# Fitting a helical minibinder to a SpoOB domain

A site built from helices offers a partner few free backbone groups, so recognition must rest largely on side chains, and nonpolar surface must be covered without stranding nearby charges away from water. The SpoOB alpha-helical domain-containing protein of Virgibacillus posed this problem, with aliphatic and aromatic residues lying among glutamates and arginines.

Target sequence: MGGIMVEKDVVQALQHYRHDLMNDLQIVQGYLSMGKADKAEAKVKEWMEYFNEERKLMSLKAPSFILWVIQFNSRYENFRLSYTIHTENKDLQKIDEKLVEQCNHIMEDFINTSNDQELYNLKLKLSLTENPSKINVRICLDHEKENINSGNMDENIEIMLIG

Starting 73-residue minibinder: MRFFPGIDLKMNILLLADVYLLAALGVSDDELDRIAEIIYEANRDRLERSGMSYEEFRREFRENYRDFRAFLQ

Backbone model:
């Protein structure tokens, strides 16, 4: 059970992923139906840039973490997540569940200090450390999108890859 | 990557996105087959009207899974 998702949870993730993709497709279809091919093309290019970062996520060999990210916006009503992956060459299979556990703990801390009437834009960053046996996980407010008053939402955690 | 034959573009994009996520999650062959059956049953009327049998669907599903696994590795 540990790092392998039950069949039902995988099907629910597929439905969520399909809904997000459907929304993007509807935007492109809308532009095309209005004869705005240039805007449709611009949206697809924007989508392809996002897709490059998503490919890095999908290559981590971390199925539970992948699901955690994909389902984030539906699970945390007052939070939206973007991510940056700098660990694409690391196999995260052995720490997959620990990575999710740590991310959940960080979110518990953020929820405890949040206002349920505000929307918070968060960034998740997976990065390398000077120790090749560790990675760093950072979740923080996206300062380009947030007010300064929310500045206490910033956590860094190092995780050993062996273990 | 292979389009599902006889299936419109919108449905193809959704099915391929499903297989892509499954490949990223690294589901087992048995899980892949069971999930393919769930997806086919959920769309049976539409897929049957397009001439897609379950056996054809499963074959295309498996071939795309393999291709996406290679792409992600």
């Amino acid at each position: 059970m540990g790092g392998i998702m039950v069949e039902k949870d995988v099907v629910q993730a597929l439905q969520h992923y399909r809904h997000d993709l459907m929304n993007d497709l509807q935007i492109v279809q809308g532009y095309l139906s209005m004869g705005k091919a240039d805007k449709a093309e611009a949206k697809v290019k924007e989508w392809m840039e996002y897709f490059n970062e998503e490919r890095k996520l999908m290559s981590l060999k971390a199925p539970s973490f992948i699901l955690w990210v994909i389902q984030f916006n539906s699970r945390y009503e007052n939070f939206r997540l973007s991510y940056t992956i700098h660990t694409e060459n690391k196999d995260l299979q052995k720490i997959d569940e620990k990575l999710v556990e740590q991310c959940n703990h960080i979110m518990e801390d953020f929820i405890n200090t949040s206002n349920d009437q505000e929307l918070y834009n968060l960034k998740l960053k997976l990065s390398l450390t000077e120790n090749p046996s560790k990675i760093n996980v950072r979740i923080c407010l996206d300062h380009e999108k947030e007010n300064i008053n929310s500045g206490n939402m910033d956590e860094n955690i190092e995780i050993m890859l062996i273990g | 990557m292979r389009f599902f034959p006889g299936i419109d573009l919108k449905m193809n994009i959704l099915l391929l996105a499903d297989v892509y996520l499954l490949a990223a999650l690294g589901v087992s062959d048995d899980e892949l087959d069971r999930i393919a059956e769930i997806i086919y049953e959920a769309n049976r009327d539409r897929l049957e009207r397009s001439g897609m049998s379950y056996e054809e669907f499963r074959r295309e599903f498996r071939e795309n899974y393999r291709d996406f696994r290679a792409f992600l590795q």

Each trial mutated the working design, meaning the best binder up to that point, and was judged against it. However plausible they seem, the structures and binding effects described here were computed and never measured. The starting design could not be placed reliably on the target.

## 1. Leu21Phe/Phe71Trp

The first trial enlarged two nonpolar binder residues, Leu21 in helix 1 and Phe71 in helix 3, neither of which had assignable contacts. Predicted binding was reduced, and the pair was discarded. The complex remained too uncertain to show which mutation was responsible.

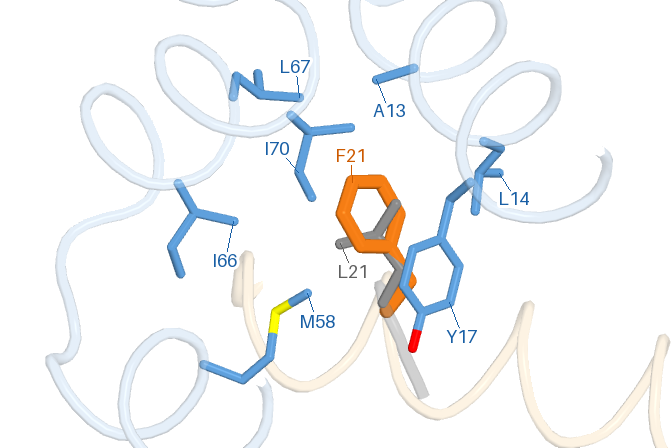
Leu21Phe, with the old side chain in gray, the new in orange, and target residues including Leu14, Tyr17 and Met58 in blue. In every panel, a dashed line is a polar contact in that particular model; only those that persist from model to model count as bonds in the text.

## 2. Leu21Gly

Leu21Gly removed the same helix 1 side chain, whose partners were still unknown. Predicted binding was weaker, so leucine stayed. No dependable arrangement emerged, although lost nonpolar surface or a less stable helix could have contributed.

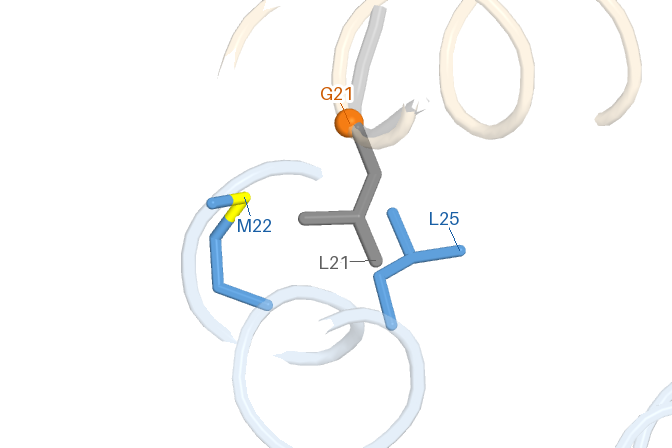
Leu21Gly near target Met22 and Leu25, with the earlier binder superposed on the new pose.

## 3. Leu22Tyr/Ile38Arg

Two aliphatic binder residues without established contacts, Leu22 in helix 1 and Ile38 in helix 2, became larger and more polar. The combination was predicted to be deleterious and was dropped. The binder's placement was still unresolved, leaving no structural explanation.

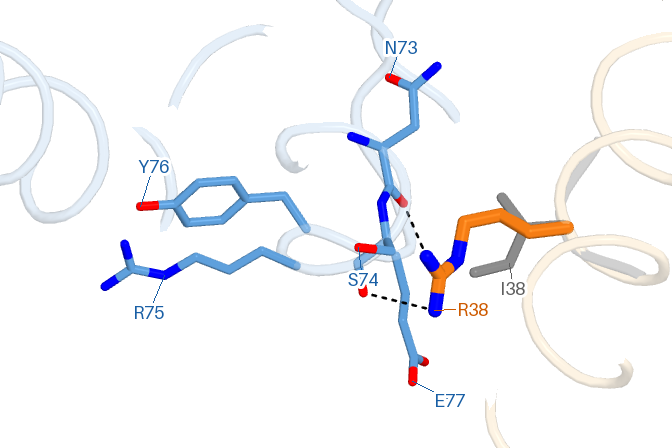
Ile38Arg near target Asn73 to Glu77, with the earlier binder overlaid on the new pose.

## 4. Ala17Gly/Leu21Phe

In binder helix 1, Ala17 lost its methyl group while Leu21, a turn away, became aromatic. Neither had known partners. Predicted binding was reduced, again without a trustworthy model of the interface, and neither mutation was kept.

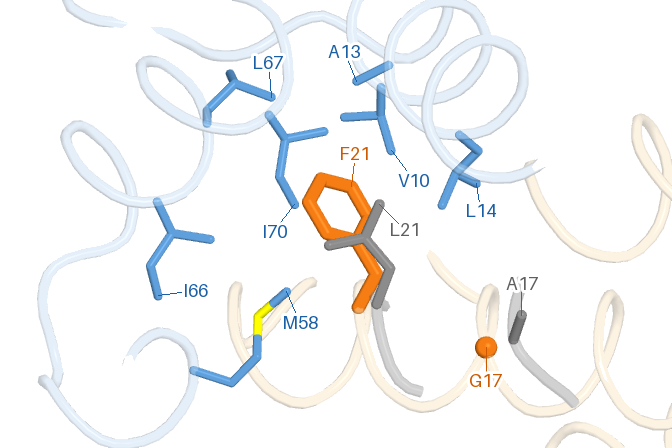
Ala17Gly/Leu21Phe with target residues including Val10, Leu14, Met58 and Ile70.

## 5. Ala17Gly

Ala17Gly was next made alone, with the alanine's surroundings still undefined. Weaker predicted binding left the starting design in place. Glycine's flexibility can destabilize a helix, but the uncertain complex gave no evidence of the cause.

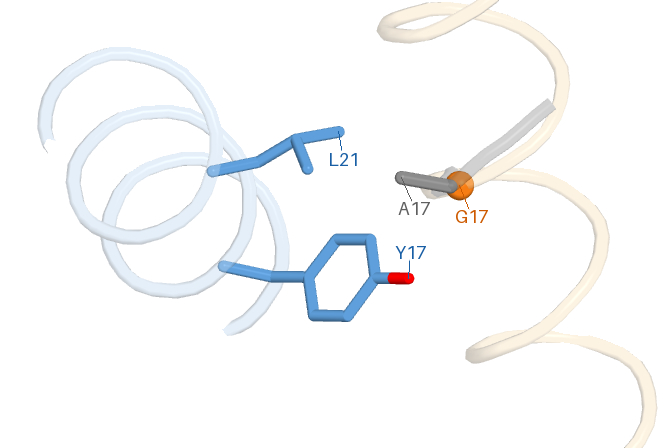
Ala17Gly beside target Tyr17 and Leu21.

## 6. Ala24Gly/Phe71Trp

This trial trimmed binder Ala24 in helix 1 and enlarged Phe71 in helix 3, both without defined contacts. Predicted binding was improved, and the variant became the working design.

An interface could now be described. Trp71 lay against target Phe51 and Arg55, with a backbone hydrogen bond to the latter, while Gly24 grazed target Met58 and Ile66. A broad indole suits both aromatic and arginine neighbors, and glycine may have eased the helix's approach, but neither effect was isolated.

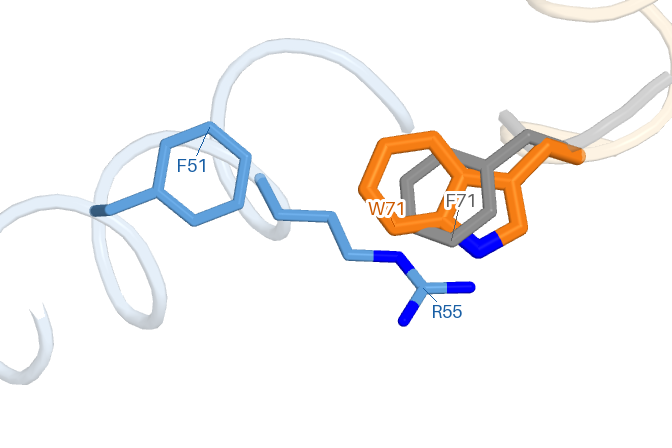
Phe71Trp beside target Phe51 and Arg55.

## 7. Ile38Arg

Binder Ile38, in helix 2, rested against target Glu7 before being changed to arginine. The mutation was predicted to be beneficial and was retained. Arg38 formed a salt bridge with Glu7 and packed against target Val11. Its long chain and charged tip probably suited this mixed patch better than a short hydrocarbon, a benefit unseen in trial 3, where both the background and position 22 differed.

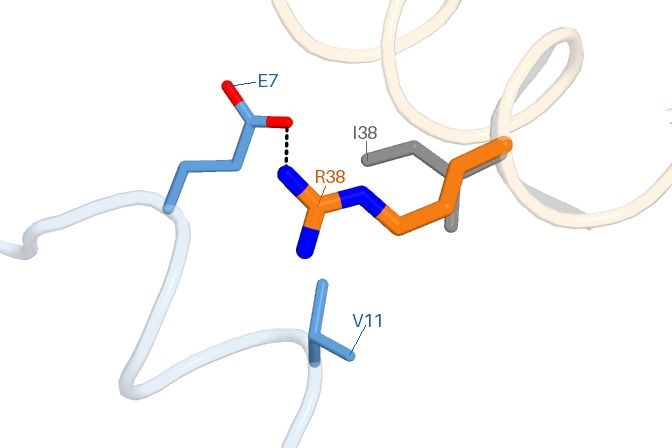
Ile38Arg with target Glu7 and Val11.

## 8. Ala17Thr/Leu21His

Two polar residues entered binder helix 1, where Ala17 contacted target Tyr17 and Leu21 sat among target Ala13, Leu14, Tyr17, Met58 and Ile70. Predicted binding was much weaker, and both were rejected. The binder no longer had a well-defined position. Burying histidine in so nonpolar a pocket was probably costly, though the branched threonine may also have disturbed the helix.

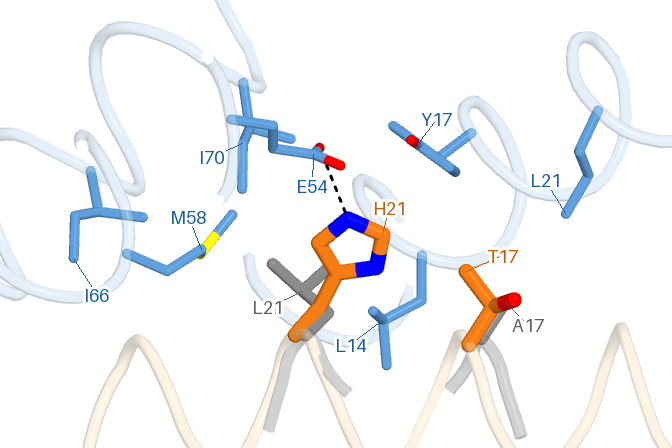
Ala17Thr/Leu21His with target residues including Leu14, Tyr17, Met58 and Ile70.

## 9. Met11Glu

Met11Glu put a charge at a helix 1 position with no persistent target contact. Predicted binding was essentially unchanged, so methionine remained. Glu11 also stayed clear of the target, which probably explained the tolerance. Elsewhere, binder Tyr20 gained a hydrogen bond to target Glu54, and binder Ile35 lost contact with target Val10.

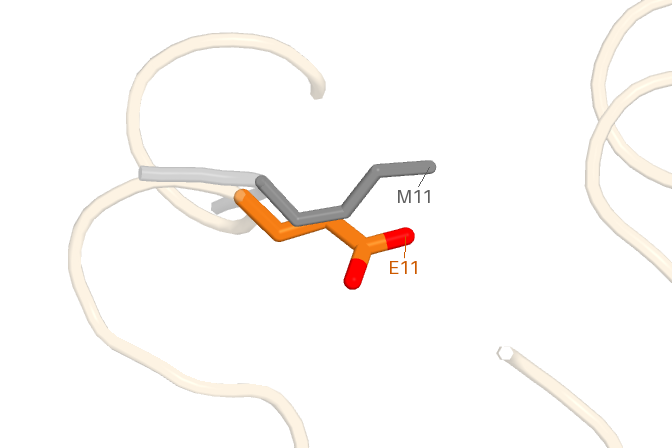
Met11Glu, with no target residue near enough to be shown.

## 10. Glu41Arg/Leu72Phe

Binder Glu41, in helix 2 and free of stable target contacts, was reversed in charge, while Leu72 in helix 3 became aromatic. That leucine had touched target Met58 and made a backbone hydrogen bond to target Ser59. The pair was predicted to be strongly deleterious and was set aside. The modelled complex became unreliable, perhaps because the ring fitted poorly beside Met58, although the charge reversal could not be excluded.

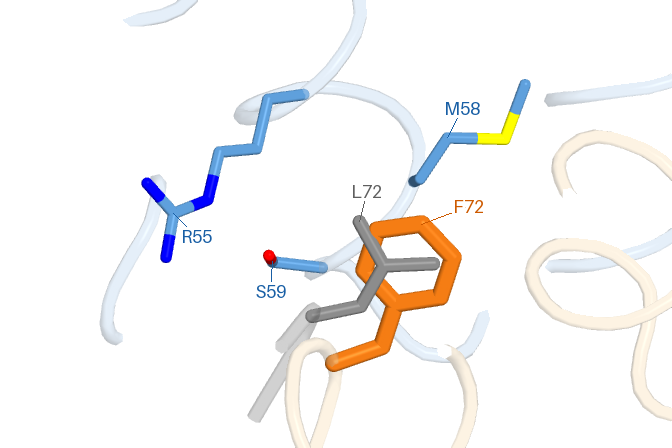
Leu72Phe near target Arg55, Met58 and Ser59.

## 11. Glu31Met

Methionine replaced binder Glu31, a helix 2 residue lacking a regular partner on the target. Predicted binding was stronger, and the mutation was carried forward. Met31 reached target Glu7 and Val10, although binder Asp18 lost its packing against target Arg18. The gain plausibly came from covering nonpolar surface and removing a negative charge near Glu7.

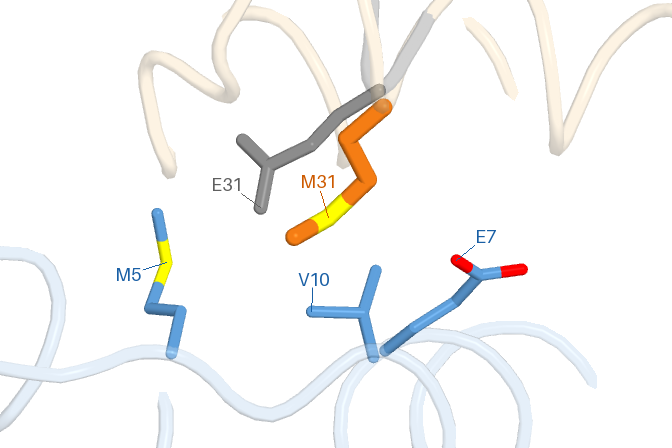
Glu31Met with target Met5, Glu7 and Val10.

## 12. Gly24Ala/Trp71Phe

This trial restored two starting residues. Binder Gly24 had been brushing target Met58 and Ile66, and Trp71 lay on target Phe51 and Arg55. The reversal was predicted to be roughly neutral, and the working design kept glycine and tryptophan.

Ala24 packed against Met58, while Phe71 retained only Arg55. Binder Tyr20 and Leu21 lost contact with target Tyr17 and Ile70, respectively, and the hydrogen bond to target Ser59 disappeared. These losses did not account for the neutral result, but the helix 2 mutations may have made the pair dispensable.

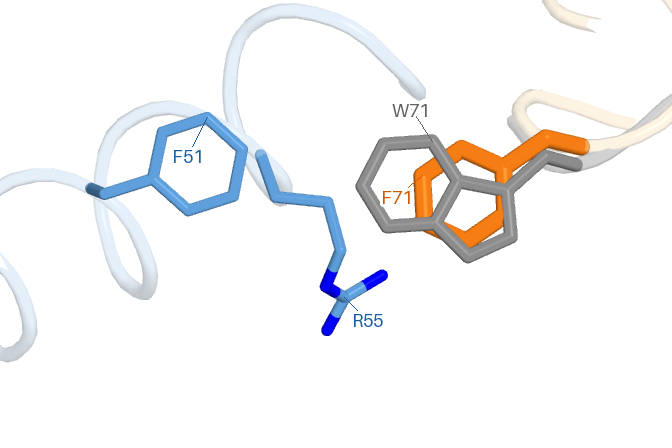
Trp71Phe beside target Phe51 and Arg55.

## 13. Lys10Thr/Leu21Phe

In binder helix 1, threonine replaced Lys10, which touched target Met22, and phenylalanine replaced Leu21 in the pocket of target Ala13, Leu14, Tyr17, Met58 and Ile70. Predicted binding was improved, and both were adopted.

Phe21 kept the same partners, whereas Thr10 had no consistent one. Binder Leu14 gained target Leu21, binder Ile35 shifted from target Val10 to Val11, and binder Ala17 loosened from target Tyr17. The ring may have filled the pocket more completely, but it was never tested alone, and trials 1 and 4 suggested that any benefit depended on the surrounding sequence.

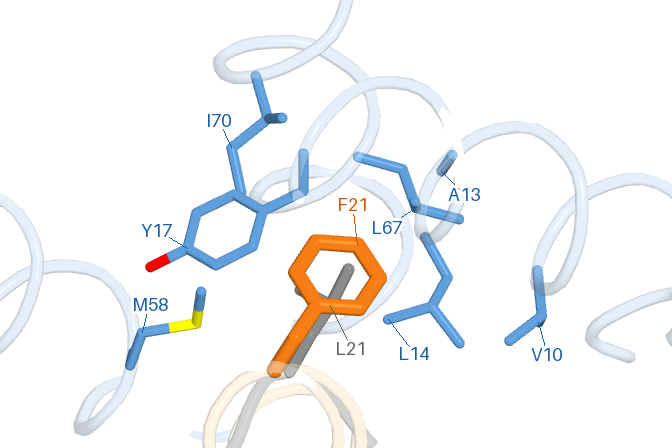
Leu21Phe among target residues including Ala13, Leu14, Tyr17, Met58 and Ile70.

## 14. Asp18Glu/Gly24Met

Two residues of binder helix 1 were lengthened: Asp18, which contacted target Leu14 and formed a salt bridge with target Arg18, and Gly24, which skimmed target Met58 and Ile66. Predicted binding was sharply reduced, and the pair was discarded. No credible interface remained. Methionine may have been too bulky where glycine and alanine had fitted, or glutamate may have misplaced the charge.

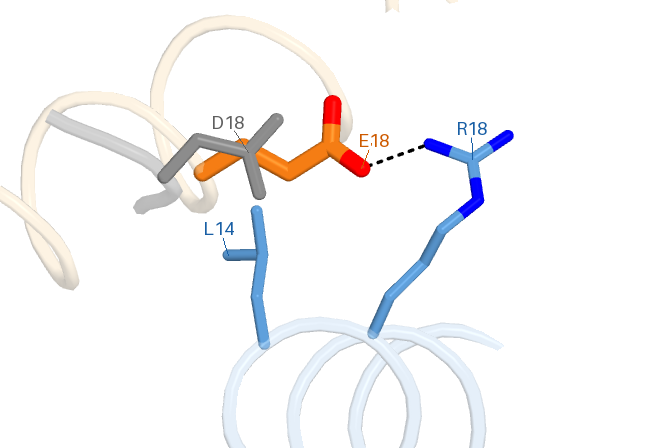
Asp18Glu beside target Leu14 and Arg18.

## 15. Met11Glu/Ala17Gly

Two helix 1 mutations were combined, at binder Met11, which lay off the interface, and Ala17, which only lightly touched target Tyr17 and Leu21. Together they were predicted to be beneficial and entered the working design.

Glu11 found no lasting partner, Gly17 kept the same marginal contacts, and binder Asp18 regained packing against target Arg18. These small differences explained little. Since the single mutations had earlier been predicted neutral and deleterious, respectively, their combination or the altered background probably mattered.

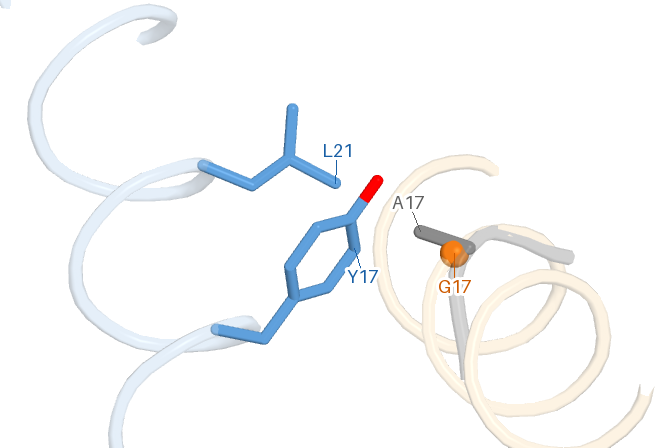
Ala17Gly next to target Tyr17 and Leu21.

## 16. Arg38Val

Valine replaced binder Arg38 in helix 2, which by then contacted target Val11 without a steady salt bridge to target Glu7. Predicted binding was far weaker, so arginine was retained. Val38 made no sustained contact with the target. Like isoleucine, valine is short, branched and uncharged, suggesting that reach, charge or helix stability favored arginine here.

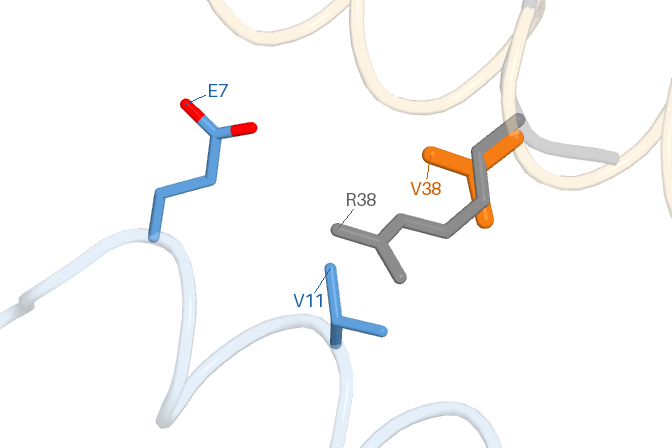
Arg38Val with target Glu7 and Val11.

## The resulting interface

The best design came from trial 15, with far stronger predicted binding than the start. It carried Lys10Thr/Met11Glu/Ala17Gly/Leu21Phe/Ala24Gly/Glu31Met/Ile38Arg/Phe71Trp.

Final sequence: MRFFPGIDLTENILLLGDVYFLAGLGVSDDMLDRIAERIYEANRDRLERSGMSYEEFRREFRENYRDFRAWLQ

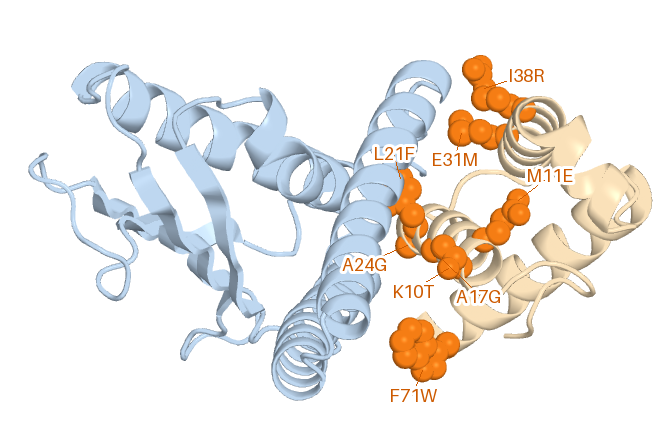
The final complex, with the target in pale blue, the binder in pale orange and side chains that differ from the start as orange spheres.

The predictions favored a largely nonpolar face on binder helix 1, centered on a large hydrophobic residue at position 21 against target Leu14, Tyr17, Met58 and Ile70. Binder Ile13, Leu14, Tyr20, Leu22 and Leu25 extended this face, while Asp18 paired with target Arg18 and Thr10, in the final model, hydrogen-bonded to target Gln29.

On helix 2, they favored long nonpolar or positive side chains: Met31 against target Glu7 and Val10, Arg34 in a salt bridge with Glu7, and Arg38 joining Ile35 at target Val11. On helix 3, they supported an aromatic residue at 71 beside target Arg55 and leucine at 72 against target Met58.

The predictions disfavored short branched residues at binder position 38 and glycine at 21. On the less certain evidence of paired mutations, they also argued against polar residues at 17 and 21, a longer acid at 18, and added bulk at 22, 24 or 72.